Fitting a nanobody to the strands of CsgH

An exposed beta strand poses a chemical problem in two parts. Its backbone offers hydrogen bonds only to a partner that lines up precisely, while its side chains place greasy and polar groups close together. A binder faces both on CsgH, a chaperone of curli-like amyloid fiber formation from Aeromonas.

The target sequence is: MIPKISLNVQQGPTGLSLAPTLQSDQSGAVTFALDLWSQGAGGRSHQRQSGGAELVANRPHGVGRLSLGLACPYQARIRLQLWQGALLLSEIDQTFECPSSP

The starting binder is a nanobody of 122 residues: EVQLVESGGGVVQPGGSLRLSCAASGFTIRNYIMYWYRQAAGIERELIASIFTNGRTAYADSVKGRFTISRDNSENTMYLQMNSLRAEDTGLYYCVKLTVRPNGDLDTDLVWGQGTLVTVSS

In silico complex, binder last:
């Protein structure tokens, strides 16, 4: 079953954090890959977390936690991929911007 | 109004082929991740094939090499070509759409069709 995803992004002038959660109406194992690419005044960076999650039906489950300390301006791209075995279940790809104006 | 209407199910002998269709209305199929699920009696639903917005596809091991998911964007229709059918492929086949909210906190939901019945029987 494809889980419901919430990215739970917190964005501000000094950075960005995320703590995605999954929730499914069926129990089962999934794997995830969470990527955060950033570009700011200090250059570019890339953070990646991956792992497994044993979902329990109708309970939220956290799948990674990333944070980024950057002053505006910056651009961040978040991608979350979910798998069940070799089967790619879902892919979410979102870009966040913080312009230079405080 | 979002609608998904499956067709093409029927009775076929082992080793035979069927092509399922999922006609979509109320949205542009190319812009969403789409799936085929199946469910045999007394068993949990099984995700068997996925097609992503960029055209990438993925398959469960149980159908890999025998089933092909595709879409025709001009007809706003998704397909499942099923070859080398086996008795264990018998079940109700559903077309499924992933719905996502834009921005920040994504709220994903599934939209299901009514299903089309496939029976593989000698």
């Amino acid at each position: 079953m494809i889980p419901k995803i919430s990215l739970n992004v917190q964005q501000g002038p000094t950075g960005l954090s995320l703590a995605p959660t999954l929730q499914s109406d069926q129990s089962g194992a999934v794997t995830f890959a969470l990527d955060l690419w950033s570009q700011g005044a200090g250059g570019r960076s890339h953070q990646r977390q991956s792992g497994g999650a044993e979902l329990v039906a109708n309970r939220p489950h956290g799948v990674g936690r990333l944070s980024l300390g950057l002053a505006c301006p910056y651009q961040a791209r978040i991608r979350l991929q979910l798998w069940q075995g070799a089967l790619l279940l879902s892919e979410i790809d979102q870009t966040f911007e913080c312009p230079s104006s405080p | 109004e979002v609608q998904l209407v499956e067709s093409g199910g029927g009775v076929v002998q082992p080793g035979g082929s069927l092509r399922l269709s999922c006609a979509a209305s109320g949205f542009t199929i190319r812009n969403y991740i789409m799936y085929w699920y199946r469910q045999a009696a007394g068993i949990e639903r099984e995700l068997i094939a996925s097609i992503f917005t960029n055209g990438r596809t993925a398959y469960a091991d149980s159908v890999k090499g025998r089933f092909t998911i595709s879409r025709d964007n001009s007809e706003n229709t998704m397909y499942l070509q099923m070859n080398s059918l086996r008795a264990e492929d018998t079940g109700l086949y559903y077309c499924v759409k992933l719905t996502v909210r834009p921005n920040g906190d994504l709220d994903t939901d599934l939209v299901w069709g009514q299903g089309t019945l496939v029976t593989v029987s000698s």

All structures and binding outcomes here are computed predictions, not measurements. Numbering runs sequentially along each chain and follows no antibody scheme.

At the start, the binder's CDR3 loop lies along target residues I2 to N8, while binder Y35, L47 and F52 meet a second stretch, L87 to S90. Each design makes substitutions in the best binder so far, called the template.

The first design changes D to N at position 105 and L to F at position 110, and in silico it looks like an upgrade. Binder N105 still rests against target N8 and adds backbone hydrogen bonds with L7 and N8, while the larger F110 reaches target P3 as well as I2. A neutral amide may help the loop settle, or the ring may cover more nonpolar surface. Both substitutions enter the template.

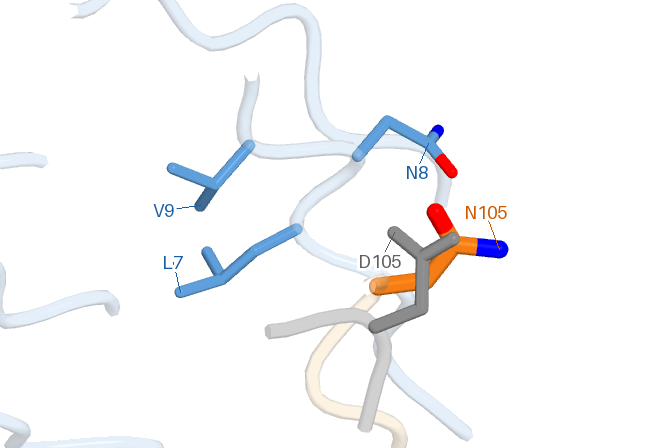
D to N at position 105 beside target L7, N8 and V9, with the old side chain gray, the new one orange and target residues blue. Only one of the repeated predictions is pictured each time, with dashes for its possible hydrogen bonds; the discussion ignores those that don't recur across predictions.

Changing D to T at position 107 probably leaves the nanobody binding far more tightly. Aspartate already hydrogen bonds to target S6; threonine keeps that bond and leans against target K4. Nearby, binder G104 and N105 gain backbone bonds to target N8 and V9. Threonine favors extended backbones, so it may improve the pairing of the chains. This design becomes the template.

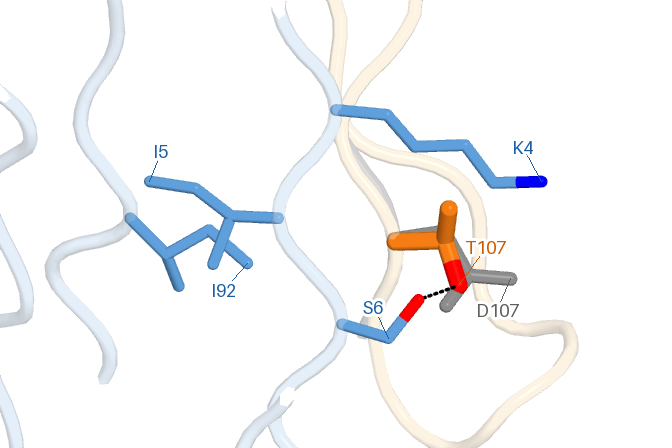
D to T at position 107, with target K4, I5, S6 and I92.

For Y to F at position 59, L to R at position 98 and F to W at position 110, the prediction is much weaker binding. In the template, binder L98 touches target E91, F110 covers I2 and P3, and Y59 grazes L87. The variant has no reliable placement, so a buried charge or an oversized ring is only a possible cause. The template stays.

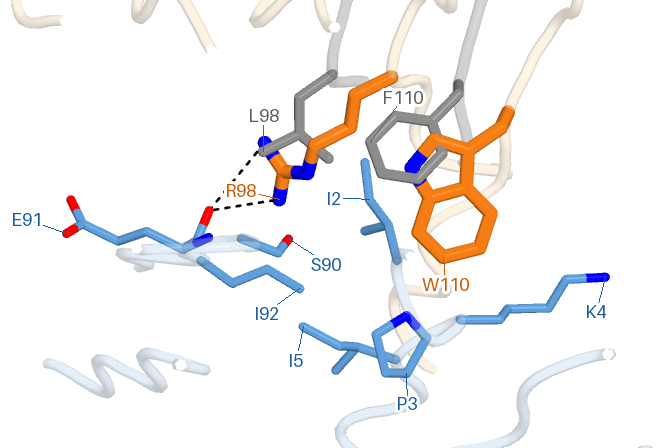
F to W at position 110 and L to R at position 98, with target I2 to I5 and S90 to I92.

With Y to N at position 35, A to S at position 58 and F back to L at position 110, predicted binding goes up. Binder A58 only brushes the target, whereas serine sits against L87 and hydrogen bonds to the L88 backbone, as binder S50 now does too. These gains may outweigh losing the tyrosine's bond to target L89 and the phenylalanine's contact with P3, though no substitution is tested alone. All three carry forward.

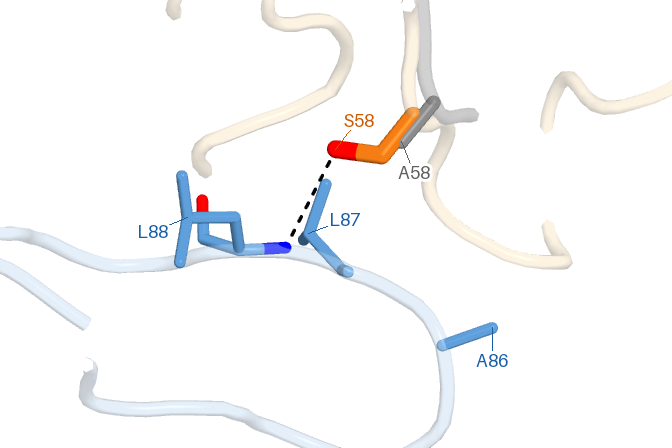
A to S at position 58, with target A86, L87 and L88.

Next come Y to M at position 59 and T to F at position 108. Predicted binding is greatly diminished, and the template stands. Binder T108 fits against target I5 and I92 and bonds to the I5 backbone through both its main chain and its hydroxyl. No dependable complex emerges, but phenylalanine lacks that hydroxyl and may be too large.

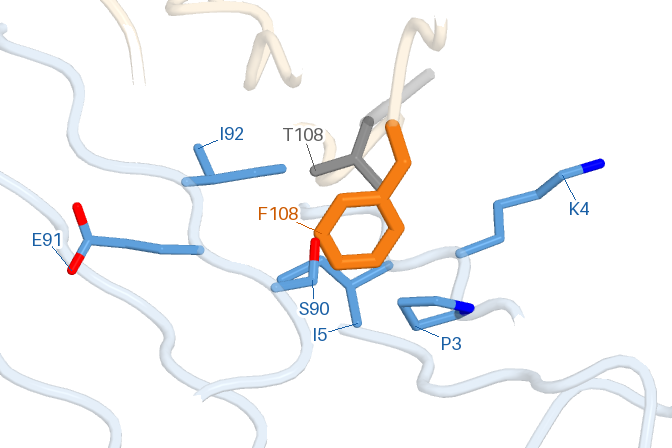
T to F at position 108, laid onto the template's pose near target K4, I5 and I92.

Checked in silico, F to M at position 52 with T to Y at position 108 looks like a large downgrade. Binder F52 normally lies on target W83 and L88, and methionine gives up its ring. Tyrosine has a hydroxyl, but probably holds it too far out to replace threonine's bond to target I5. The variant's position is too uncertain to check either idea.

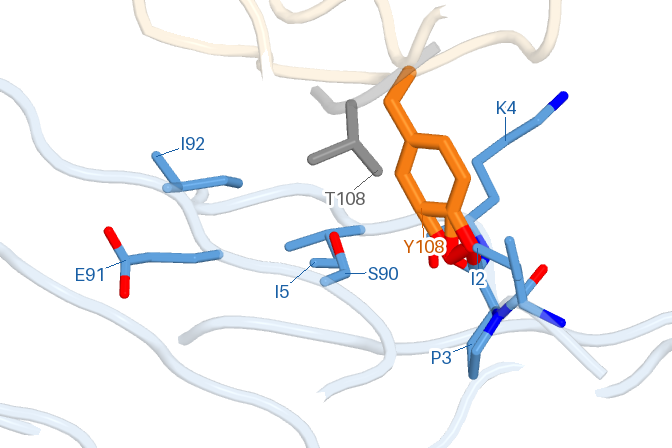
T to Y at position 108, with target I2 to I5 and S90 to I92.

Changing N to K at position 105, T to Y at position 107 and T to D at position 108 probably leaves binding far looser. The three original residues follow the target from K4 to V9. Replacing them together plausibly disrupts that pairing, although there is no trustworthy structure to show how.

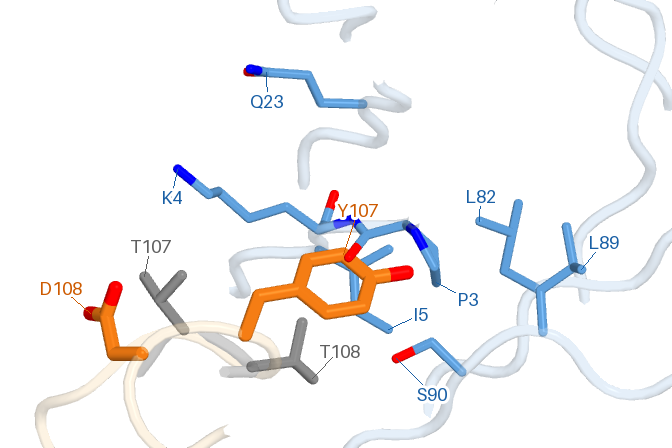
T to Y at position 107 and T to D at position 108, laid onto the template's pose near target P3, K4, I5 and S90.

For I to L at position 33, S to V at position 50 and S to F at position 58, the computed call is much weaker binding. In the template, binder I33 touches target E91 and both serines bond to the target L88 backbone. Neither valine nor phenylalanine can make those side-chain bonds, which may be why this design finds no convincing fit.

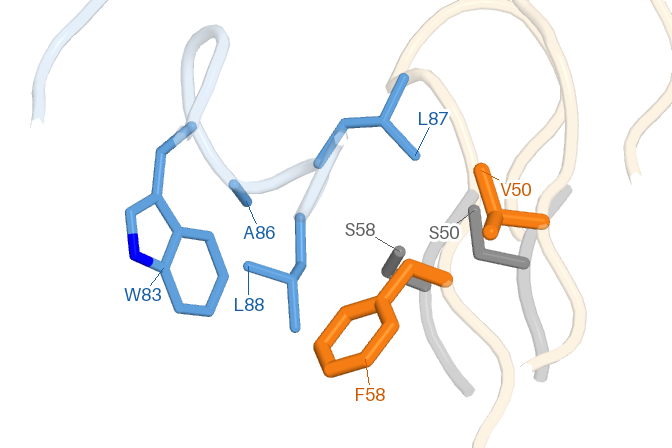
S to F at position 58 and S to V at position 50, with target W83, A86, L87 and L88.

With R to M at position 56 and S to T at position 58, predicted binding falls sharply. The nanobody docks differently: M56 touches target Q75, where arginine had no steady partner, and T58 loses serine's hold on target L87 and L88. Keeping a hydroxyl is apparently no guarantee, though either substitution could drive the move.

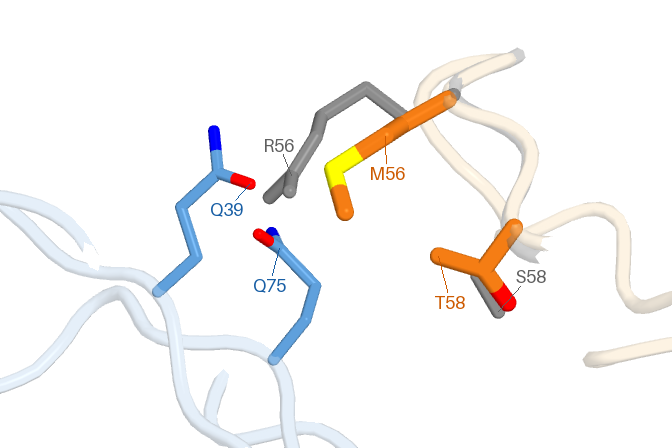
S to T at position 58 and R to M at position 56 near target Q39 and Q75, with the old binder laid onto the new pose.

Another design combines F to Y at position 52, L to V at position 106 and T to D at position 108. Modelled binding is greatly reduced, with no clear docking arrangement. Valine may fall short of target Q94 and F96, which binder L106 reaches, and aspartate would put a charge beside the nonpolar target I5 and I92.

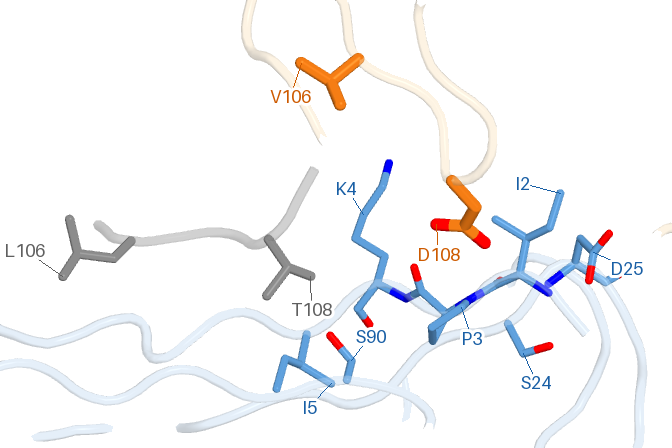
T to D at position 108 and L to V at position 106, laid onto the template's pose with target I2 to I5 and S90.

In silico, L to Y at position 98 with T to S at position 107 looks like a steep downgrade. Binder L98 lies against target S90, where a ring may not fit. Serine could still bond to target S6 but lacks threonine's methyl group and strong strand preference. Without a credible complex, both explanations remain open.

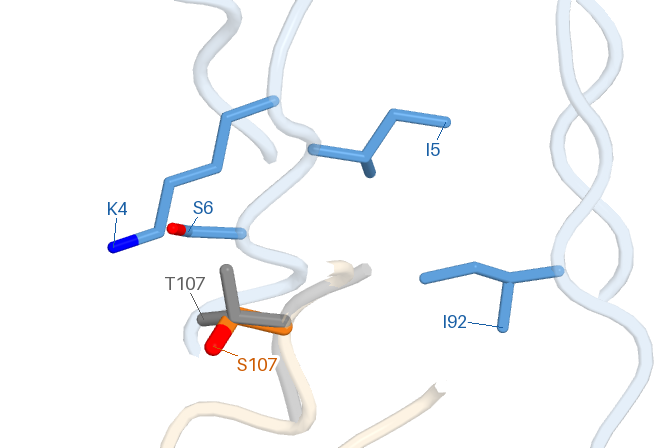
T to S at position 107, with target K4, I5, S6 and I92.

Changing Y to V at position 59 and L to I at position 98 probably loosens binding. Position 59 skims target L87 either way, but I98 has less contact with target S90 than leucine does. Binder S50 and S58 also lose their bonds to target L88, suggesting that the disturbance spreads across this patch.

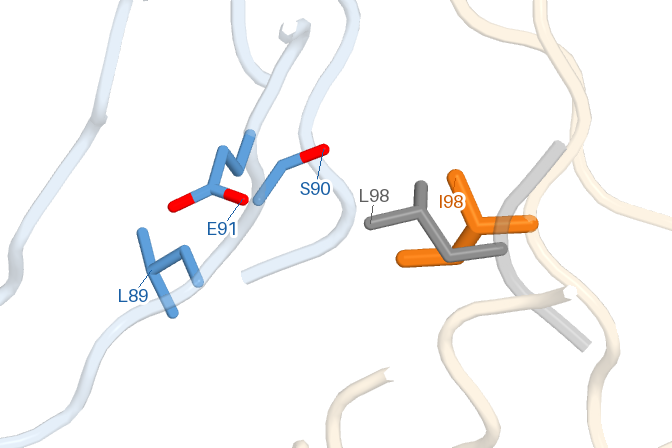
L to I at position 98, with target L89, S90 and E91.

For I to L at position 33 and N to Y at position 105, the prediction is a large loss of binding. The template's I33 meets target E91, and its N105 side chain bonds to the target V9 backbone. A bulky phenol may be unable to copy that bond, but the variant cannot be placed with confidence.

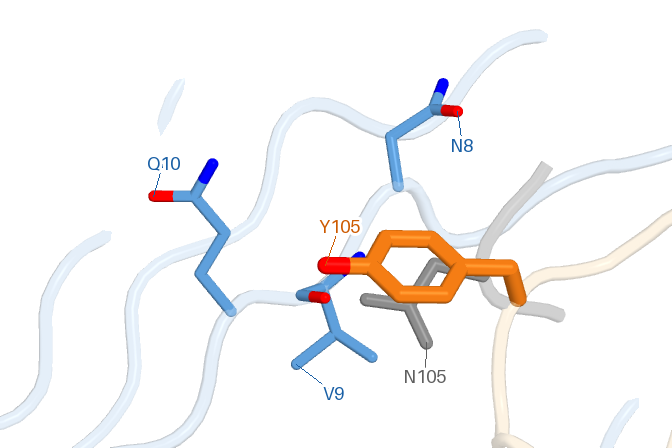
N to Y at position 105, laid onto the template's pose beside target N8, V9 and Q10.

With F to R at position 52 and G to P at position 104, predicted binding is about flat, so the template is retained. Arginine keeps contact with target L88, perhaps through its hydrocarbon stem, but loses W83. Proline drops glycine's backbone bond to target N8, and binder S50 loses its bond to L88. The contacts do not explain why these losses cost so little.

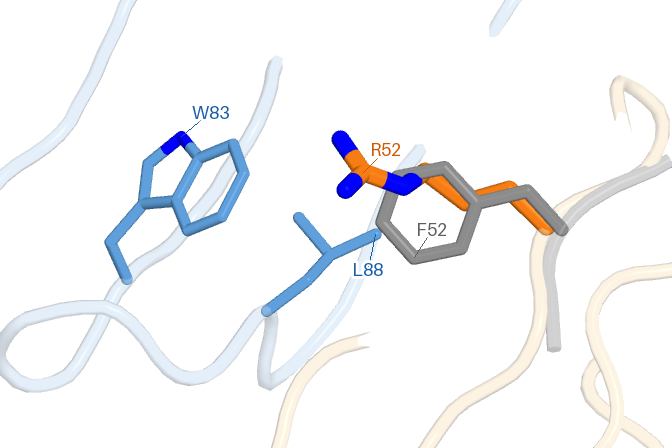
F to R at position 52, with target W83 and L88.

Here the substitutions are S to Y at position 50, S to T at position 58 and Y to V at position 59. Expected binding is greatly diminished, and no bound arrangement is well supported. Both serines that bond to target L88 become larger residues, so crowding near its backbone is a reasonable guess.

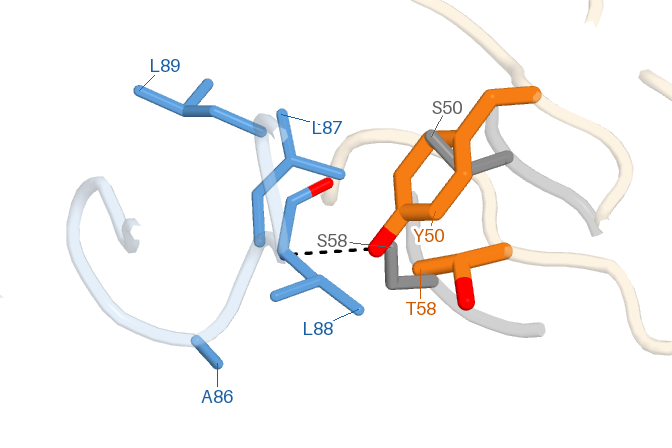
S to Y at position 50 and S to T at position 58, with target A86 to L89.

Checked alone in silico, L to I at position 98 looks like a downgrade. Leucine sits against target S90, whereas isoleucine only grazes L89, S90 and E91. Binder G104 also loses its bond to target N8, and the N105 side chain its bond to V9. Since the two residues are isomers, the cost probably comes from shape, with isoleucine branching closer to the backbone.

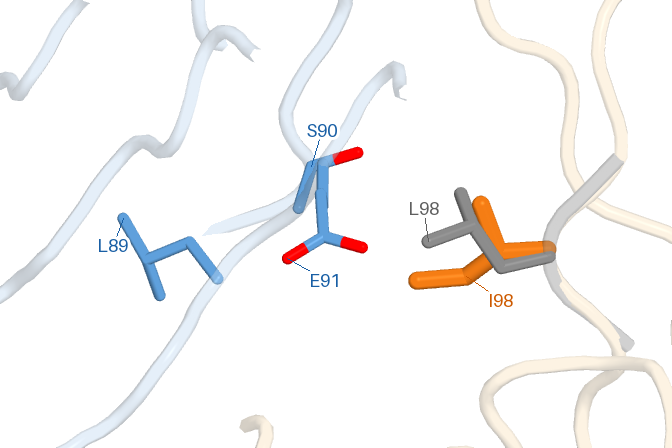
L to I at position 98, beside target L89, S90 and E91.

Changing N to I at position 105 probably leaves binding far weaker. Isoleucine makes backbone bonds with target L7 and N8, but asparagine's bonds to V9 are gone, and binder R101 comes close to the like-charged target K4. The neutral amide seems to help align the loop, which fits the other results at this position.

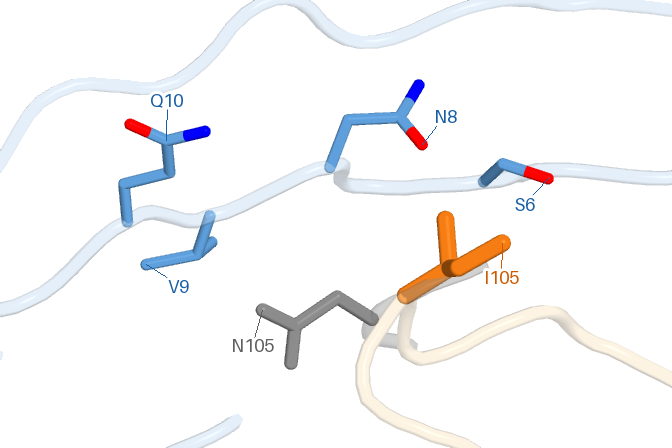
N to I at position 105, with target S6, N8, V9 and Q10.

For N to Y at position 105, L to F at position 106 and T to W at position 107, the computed call is much weaker binding. The original residues hydrogen bond along target S6 to V9. Three consecutive aromatic side chains may obstruct that close approach, though no reliable structure is available to confirm it.

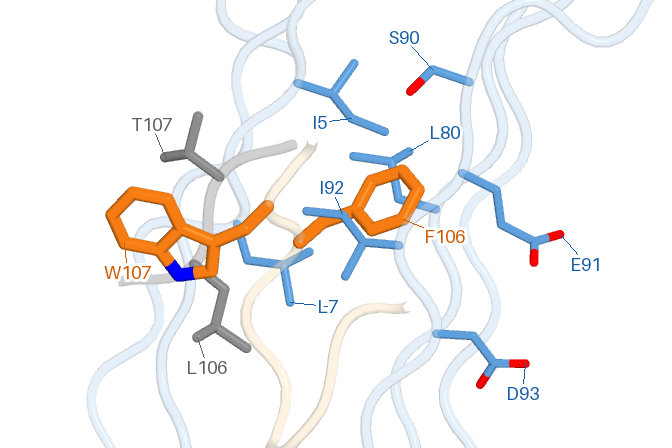
L to F at position 106 and T to W at position 107, laid onto the template's pose near target I5, L7 and I92.

The best design overall is the fourth, predicted to bind far better than the start and with a confidently modelled interface. It differs from the start by Y to N at position 35, A to S at position 58, D to N at position 105 and D to T at position 107.

Its sequence is: EVQLVESGGGVVQPGGSLRLSCAASGFTIRNYIMNWYRQAAGIERELIASIFTNGRTSYADSVKGRFTISRDNSENTMYLQMNSLRAEDTGLYYCVKLTVRPNGNLTTDLVWGQGTLVTVSS

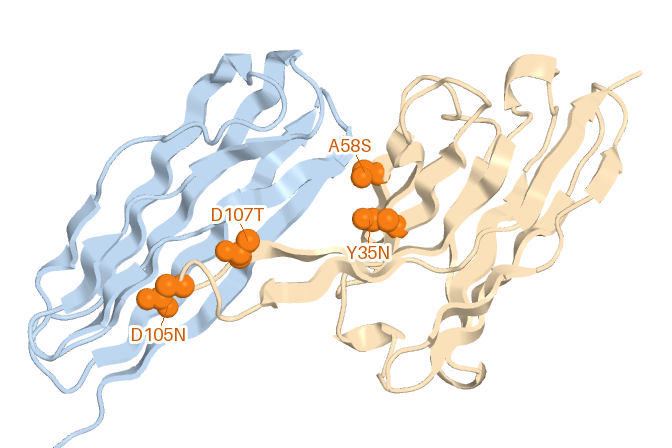
The final complex, with the target pale blue, the binder pale orange and side chains that differ from the start as orange spheres.

The predictions favor a CDR3 that pairs backbone to backbone with target I5 to V9. On the binder, that means a neutral amide at 105, leucine at 106 against target Q94 and F96, and compact threonines at 107 and 108 that combine hydrogen bonding with packing. Single substitutions support N105 and T107, while the case for L106 and T108 rests on contacts and combined changes.

Along target L87 to S90, the predictions favor small hydroxyl side chains at binder positions 50 and 58, and leucine over isoleucine at 98. Binder L47, F52 and W112 add nonpolar contact, although a ring appears dispensable at 52, as it does at 35 and 110. The choices to avoid are acidic or bulky side chains at 105, 107 and 108, and larger replacements for the two serines that reach the target backbone.